The target was a zinc finger CGNR domain-containing protein from Actinomycetes. Its binding site combined a partly hydrophobic helix face, short strands, and loops bearing both nonpolar and charged side chains.

Target sequence: MNTTDFRFYTGALSTDFVATVGRRLAGGDERLTSAARLTEWLARAELVGPQKRVSDGDLQQARELREVIYRLVLARITQRPVTAADIRVINDWARRRTPAPQLSADEPFTLQTRDGDDVGTALGVVARDAIELVTSTRATSLRACEATDCGMPYLDLSQGHTRRWCSMKECGNRAKVAAHRARRKKDTAC

Starting 65-residue minibinder: MTEFEQLFAAALEDFEAYRRRNPGKPGPVSDARFIRLLFYLVAHDRGVDSGKYYADVEEGLARLQ

Structure prediction before any mutation:
Amino acid sequence: MNTTDFRFYTGALSTDFVATVGRRLAGGDERLTSAARLTEWLARAELVGPQKRVSDGDLQQARELREVIYRLVLARITQRPVTAADIRVINDWARRRTPAPQLSADEPFTLQTRDGDDVGTALGVVARDAIELVTSTRATSLRACEATDCGMPYLDLSQGHTRRWCSMKECGNRAKVAAHRARRKKDTAC
Amino acid sequence: MTEFEQLFAAALEDFEAYRRRNPGKPGPVSDARFIRLLFYLVAHDRGVDSGKYYADVEEGLARLQ
């Protein structure tokens, strides 16, 4: 696996945010373990400056929004209704004033950095990305990882939509180990 | 019925409803993947941590094959 703790390979900002929990179907491995870790994720997503102060209250709210986004994306994949409570939460975040994207004059086809934005603004950007994702044609490329303990949503942009795992190196290997163990369990049932 | 059996039956019901809405569509790469996600959502709706039943879900899915 790459040396980073966070995953930025799901294909969308909001699904990268959901990826701050691993192994969600088997109890979950939290990667936003502190306010400082939330700052690190937001800075790597280029939503805040790397020195932005984040409170424990901000962390709690960020985790709540993340779980609403996960359920929203799962509901889109499974064609299940989204609850009124989850709709209220994500819409409240999305109403926040957020900066319009600006092209950089200094590097071609890049966005200007938004160093001054607070955590609430950054989370509003993430919420808007999630809404756009599930309401646009991009939603037809949403998949969930085939690893039995994972359930990570991602955009399958591969030719022919052949991507089965969010990460072959991580989740593909776990799926192969789980299948091998299940065969051994059947062999001993006699 | 146990708590798990109630949740799993509800997830299967949602899966069958999906199939009725999408007749003739080739199954996703794995019906099991779909049912796992539905179990997560059904459990959440009822205030249950679905991870508690990870092994039970896998056993239930194996029996459907």

All structures and binding effects described here, however plausible, were computed rather than measured.

## Mutant 1: Y40Q

Binder Y40, in helix 2, lay against target L25, Y70 and L74. The model indicated that Y40Q left the interface about as strong as before. Glutamine retained the leucine contacts and hydrogen-bonded to target Y70, perhaps offsetting the lost ring. The starting design remained the running best.

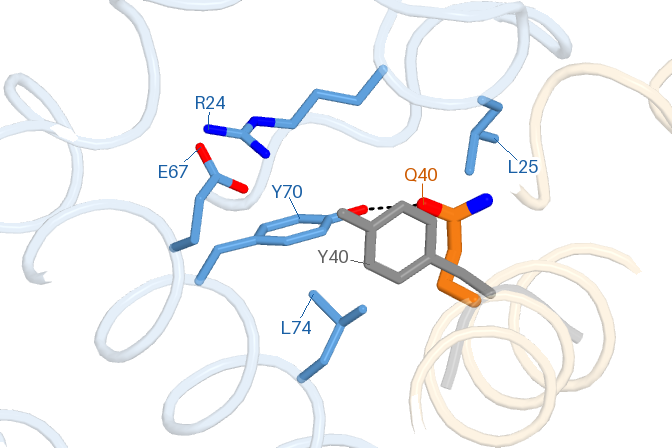
Y40Q near target L25, Y70 and L74, with the old side chain gray, the new one orange and target residues blue. Throughout, dashed lines are the polar contacts of just the one model drawn; only those that persist from model to model count as bonds in the text.

## Mutant 2: Y18F

Binder Y18, in helix 1, rested on target Q79. With Y18F, predicted affinity was similar to that of the running best. Phenylalanine kept the contact, suggesting that the ring sufficed in this background. The mutation was not retained.

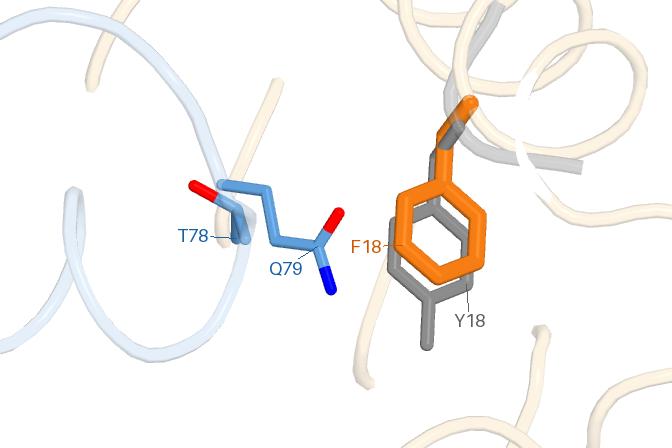
Y18F beside target T78 and Q79.

## Mutant 3: D14H

Binder D14, in helix 1, formed a salt bridge with target R80. The prediction for D14H was that binding went up. Histidine only grazed R80, but binder S30 gained hydrogen bonds to target E146, and binder R33 exchanged a backbone partner, target A144, for C145. Binder R21 and R36 lost contacts. The benefit may have come from this wider rearrangement, and D14H was carried forward.

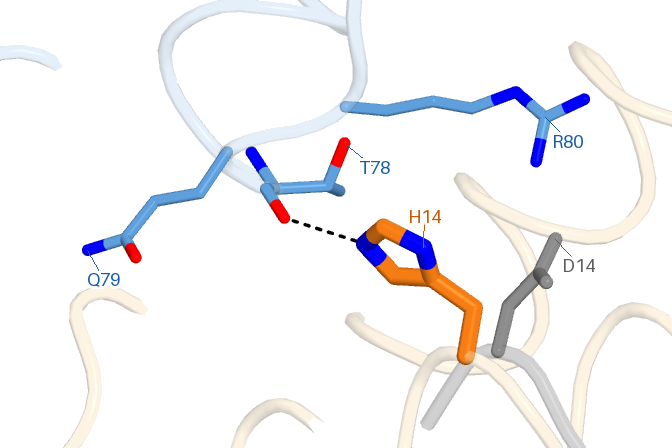
D14H with target T78, Q79 and R80.

## Mutant 4: L38Q

Binder L38, in helix 2, contacted target T78 and R80. L38Q left computed affinity essentially unchanged. Glutamine hydrogen-bonded to both residues, apparently trading nonpolar contact for polar interactions of similar value. Leucine was kept.

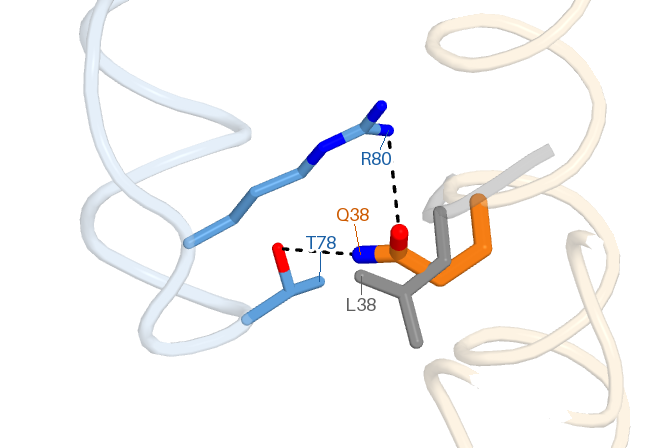
L38Q beside target T78 and R80.

## Mutant 5: D45N

Binder D45, in helix 2, made a salt bridge with target R80. In the model, D45N greatly weakened the interface. The mutant could not be placed reliably on the target and was discarded. Asparagine is similar in size but neutral, which pointed to the lost charge as the likely cause.

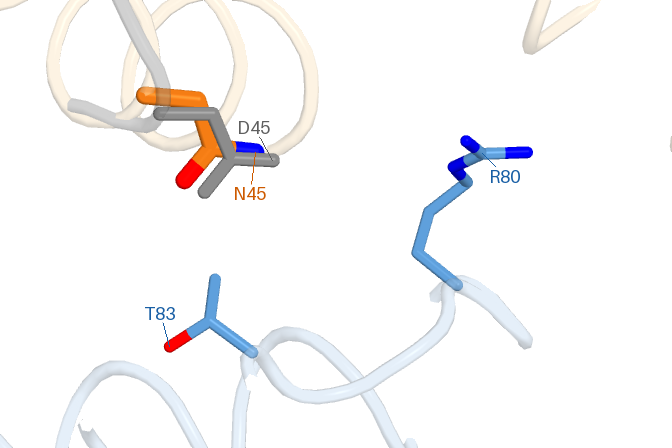
D45N with target R80 and T83.

## Mutant 6: Y54L

Binder Y54, in helix 3, sat against target loop residues L25 and A26. Predicted affinity for Y54L was far below that of the running best. No dependable binding geometry emerged, and tyrosine stayed. Leucine may have lacked the reach and flat surface needed to cover this loop.

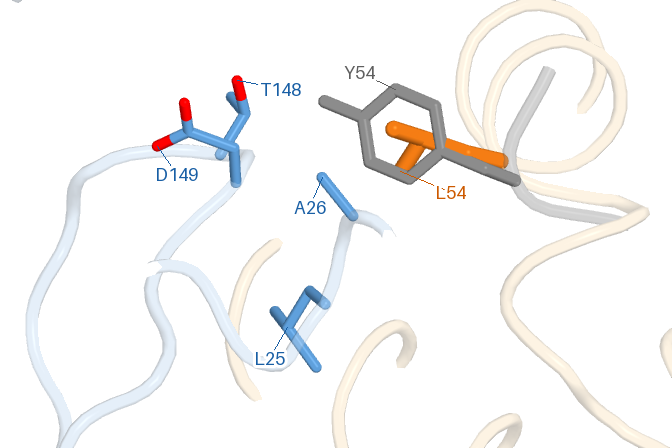
Y54L among target L25, A26, T148 and D149.

## Mutant 7: P28N

Binder loop residue P28 touched target I77, and its backbone hydrogen-bonded to target R143. For P28N, the forecast was roughly flat binding. Asparagine merely brushed R143, while contacts gained by binder R21, R33 and R36 may have balanced losses at V29 and S30. Proline was retained.

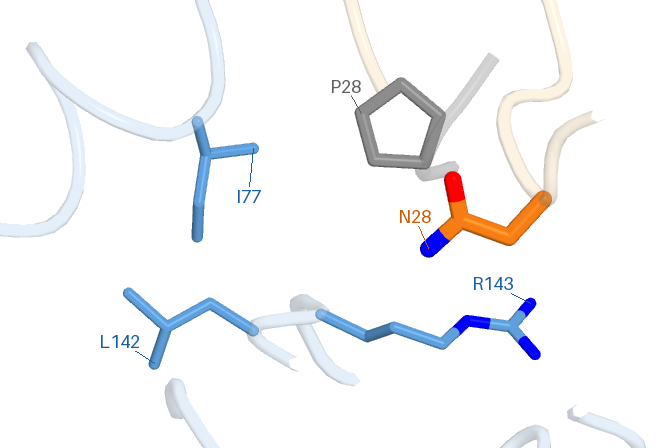
P28N near target I77, L142 and R143.

## Mutant 8: L41V

Binder L41, in helix 2, nestled among target R71, L74 and R80. L41V sharply lowered predicted affinity and was dropped. The modelled complex was too uncertain to assign contacts. Valine, shorter and less favorable in helices, probably filled this space poorly.

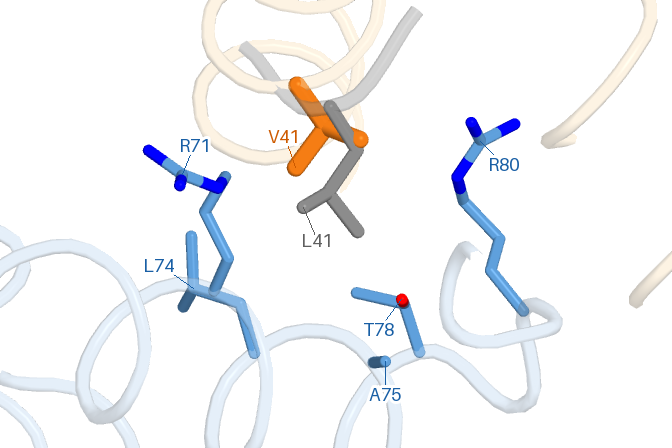
L41V among target R71, L74, A75, T78 and R80.

## Mutant 9: Y18F

Y18F was made again, now alongside H14, with binder Y18 still resting on target Q79. This time the model reported a weaker interface, and tyrosine was kept. Phenylalanine preserved the local contact, but the hydrogen bonds to target E146 and C145 that had accompanied D14H disappeared. The hydroxyl may have indirectly supported that arrangement.

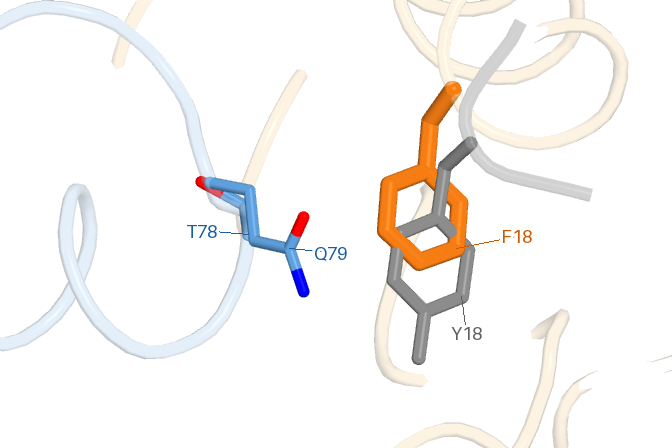
Y18F with target T78 and Q79.

## Mutant 10: D45Q

D45Q put a longer, neutral side chain in place of the binder aspartate paired with target R80. Computed affinity was lower than for the running best. Glutamine made no persistent target contact, and binder R33 lost its salt bridge to target E146, although binder H14 gained a hydrogen bond to R80. As with D45N, the negative charge appeared important, and aspartate stayed.

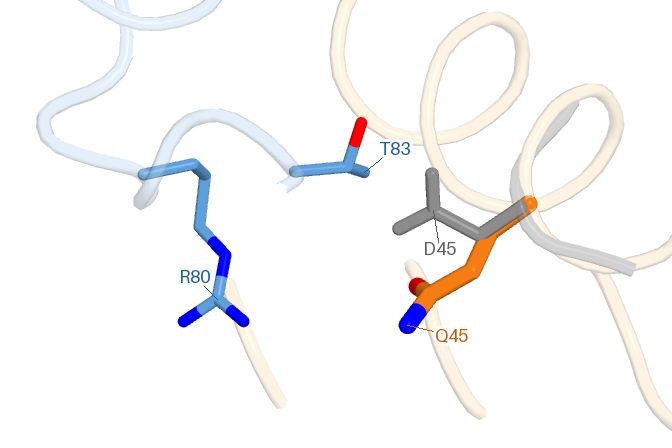
D45Q near target R80 and T83.

## Mutant 11: S30N

Binder loop residue S30 hydrogen-bonded to target E146 through both backbone and side chain. The prediction for S30N was that binding went down, and it was not adopted. No trustworthy placement was obtained. Serine's compact hydroxyl may have met the carboxylate in a way the larger amide could not.

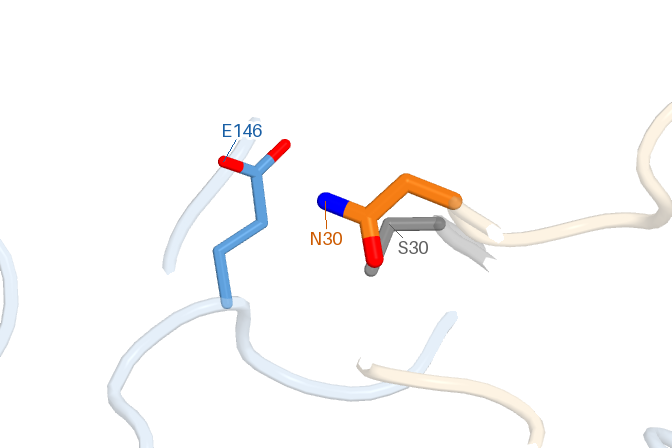
S30N beside target E146.

## Mutant 12: R21H

Binder R21, in helix 1, made only glancing contact with target Q79. R21H reduced expected affinity and was set aside. Histidine found no lasting partner, and binder S30 lost its hydrogen bonds to target E146, suggesting an indirect cost.

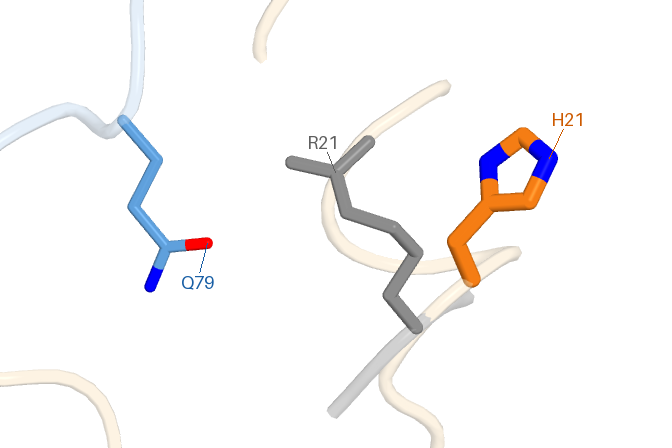
R21H near target Q79.

## Mutant 13: G51A

Binder G51, in helix 3, had no consistent contact with the target. According to the model, G51A strengthened the interface. Alanine lightly touched target L25, A26 and G27. Its methyl group may have filled a small gap or stabilized the helix. G51A joined D14H in the running best.

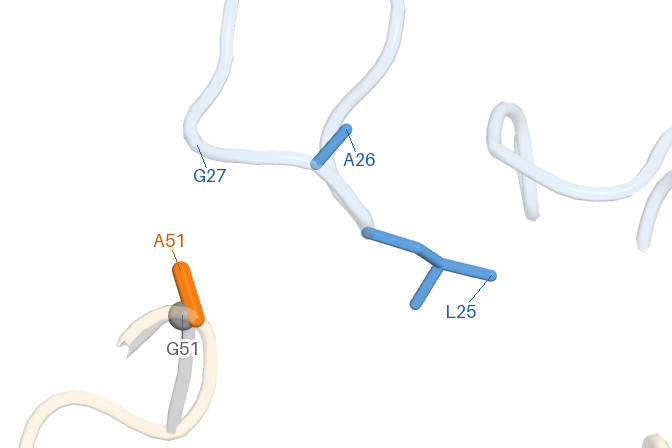
G51A with target L25, A26 and G27.

## Mutant 14: E58P

Binder E58, in helix 3, just reached target T148. E58P had lower predicted affinity than the running best and was rejected. Proline made no stable target contact and, lacking a backbone amide hydrogen, probably disturbed the helix carrying binder Y54.

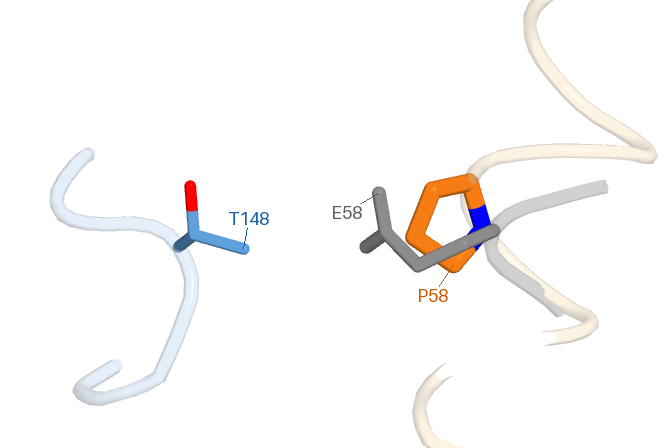
E58P beside target T148.

## Mutant 15: R33M

Binder R33, in helix 2, lay against target A144 and E146, formed a salt bridge with E146, and hydrogen-bonded to the backbone of C145, E146 and A147. R33M greatly raised predicted affinity and was kept. Methionine gave up those polar bonds and settled against target L25 and E146. Binder R36 regained contact with target T148, while binder P28, V29 and L37 lost contacts. Nonpolar contact with L25 may have been worth more than arginine's bonds, which carry a cost in shedding water.

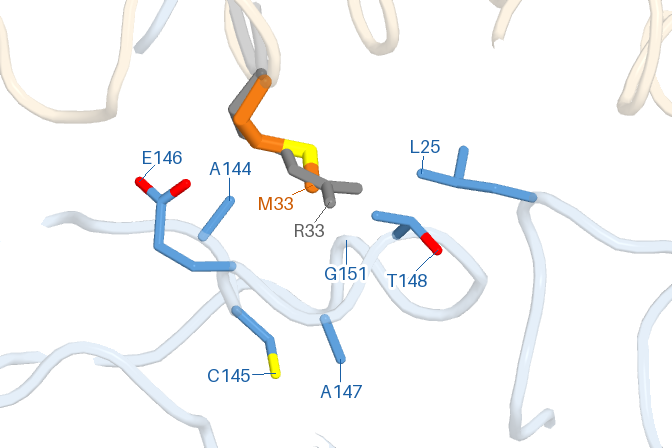
R33M among target L25, A144, C145, E146 and A147.

## Final design and site preferences

The best design overall was D14H+R33M+G51A. It was predicted to bind far better than the start, with a confidently modelled interface.

Final sequence: MTEFEQLFAAALEHFEAYRRRNPGKPGPVSDAMFIRLLFYLVAHDRGVDSAKYYADVEEGLARLQ

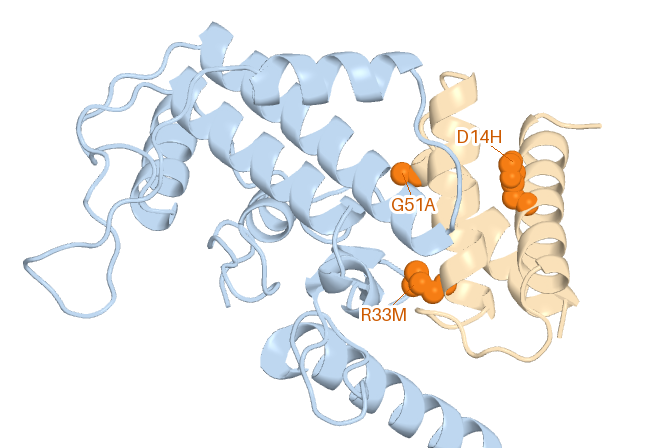
The final complex, with the target pale blue, the binder pale orange and the side chains of D14H+R33M+G51A as orange spheres.

The predictions favored a hydrophobic face on binder helix 2, with F34, L37, L38, Y40 and L41 covering the target helix around Y70, L74 and T78. Leucine was strongly preferred to valine at position 41, whereas positions 38 and 40 each tolerated glutamine. Near target L25, the preferred binder residues were methionine at 33, alanine at 51 and an aromatic tyrosine at 54. The favored polar anchors were an acidic D45 for target R80 and a small hydrogen-bonding S30 for target E146, while histidine outperformed aspartate at binder position 14.

The predictions argued against neutralizing binder D45, shrinking L41 or Y54, enlarging S30 to asparagine, or placing proline at 58. With H14 present, they also disfavored Y18F and R21H, both of which coincided with loss of the hydrogen bonds between binder S30 and target E146.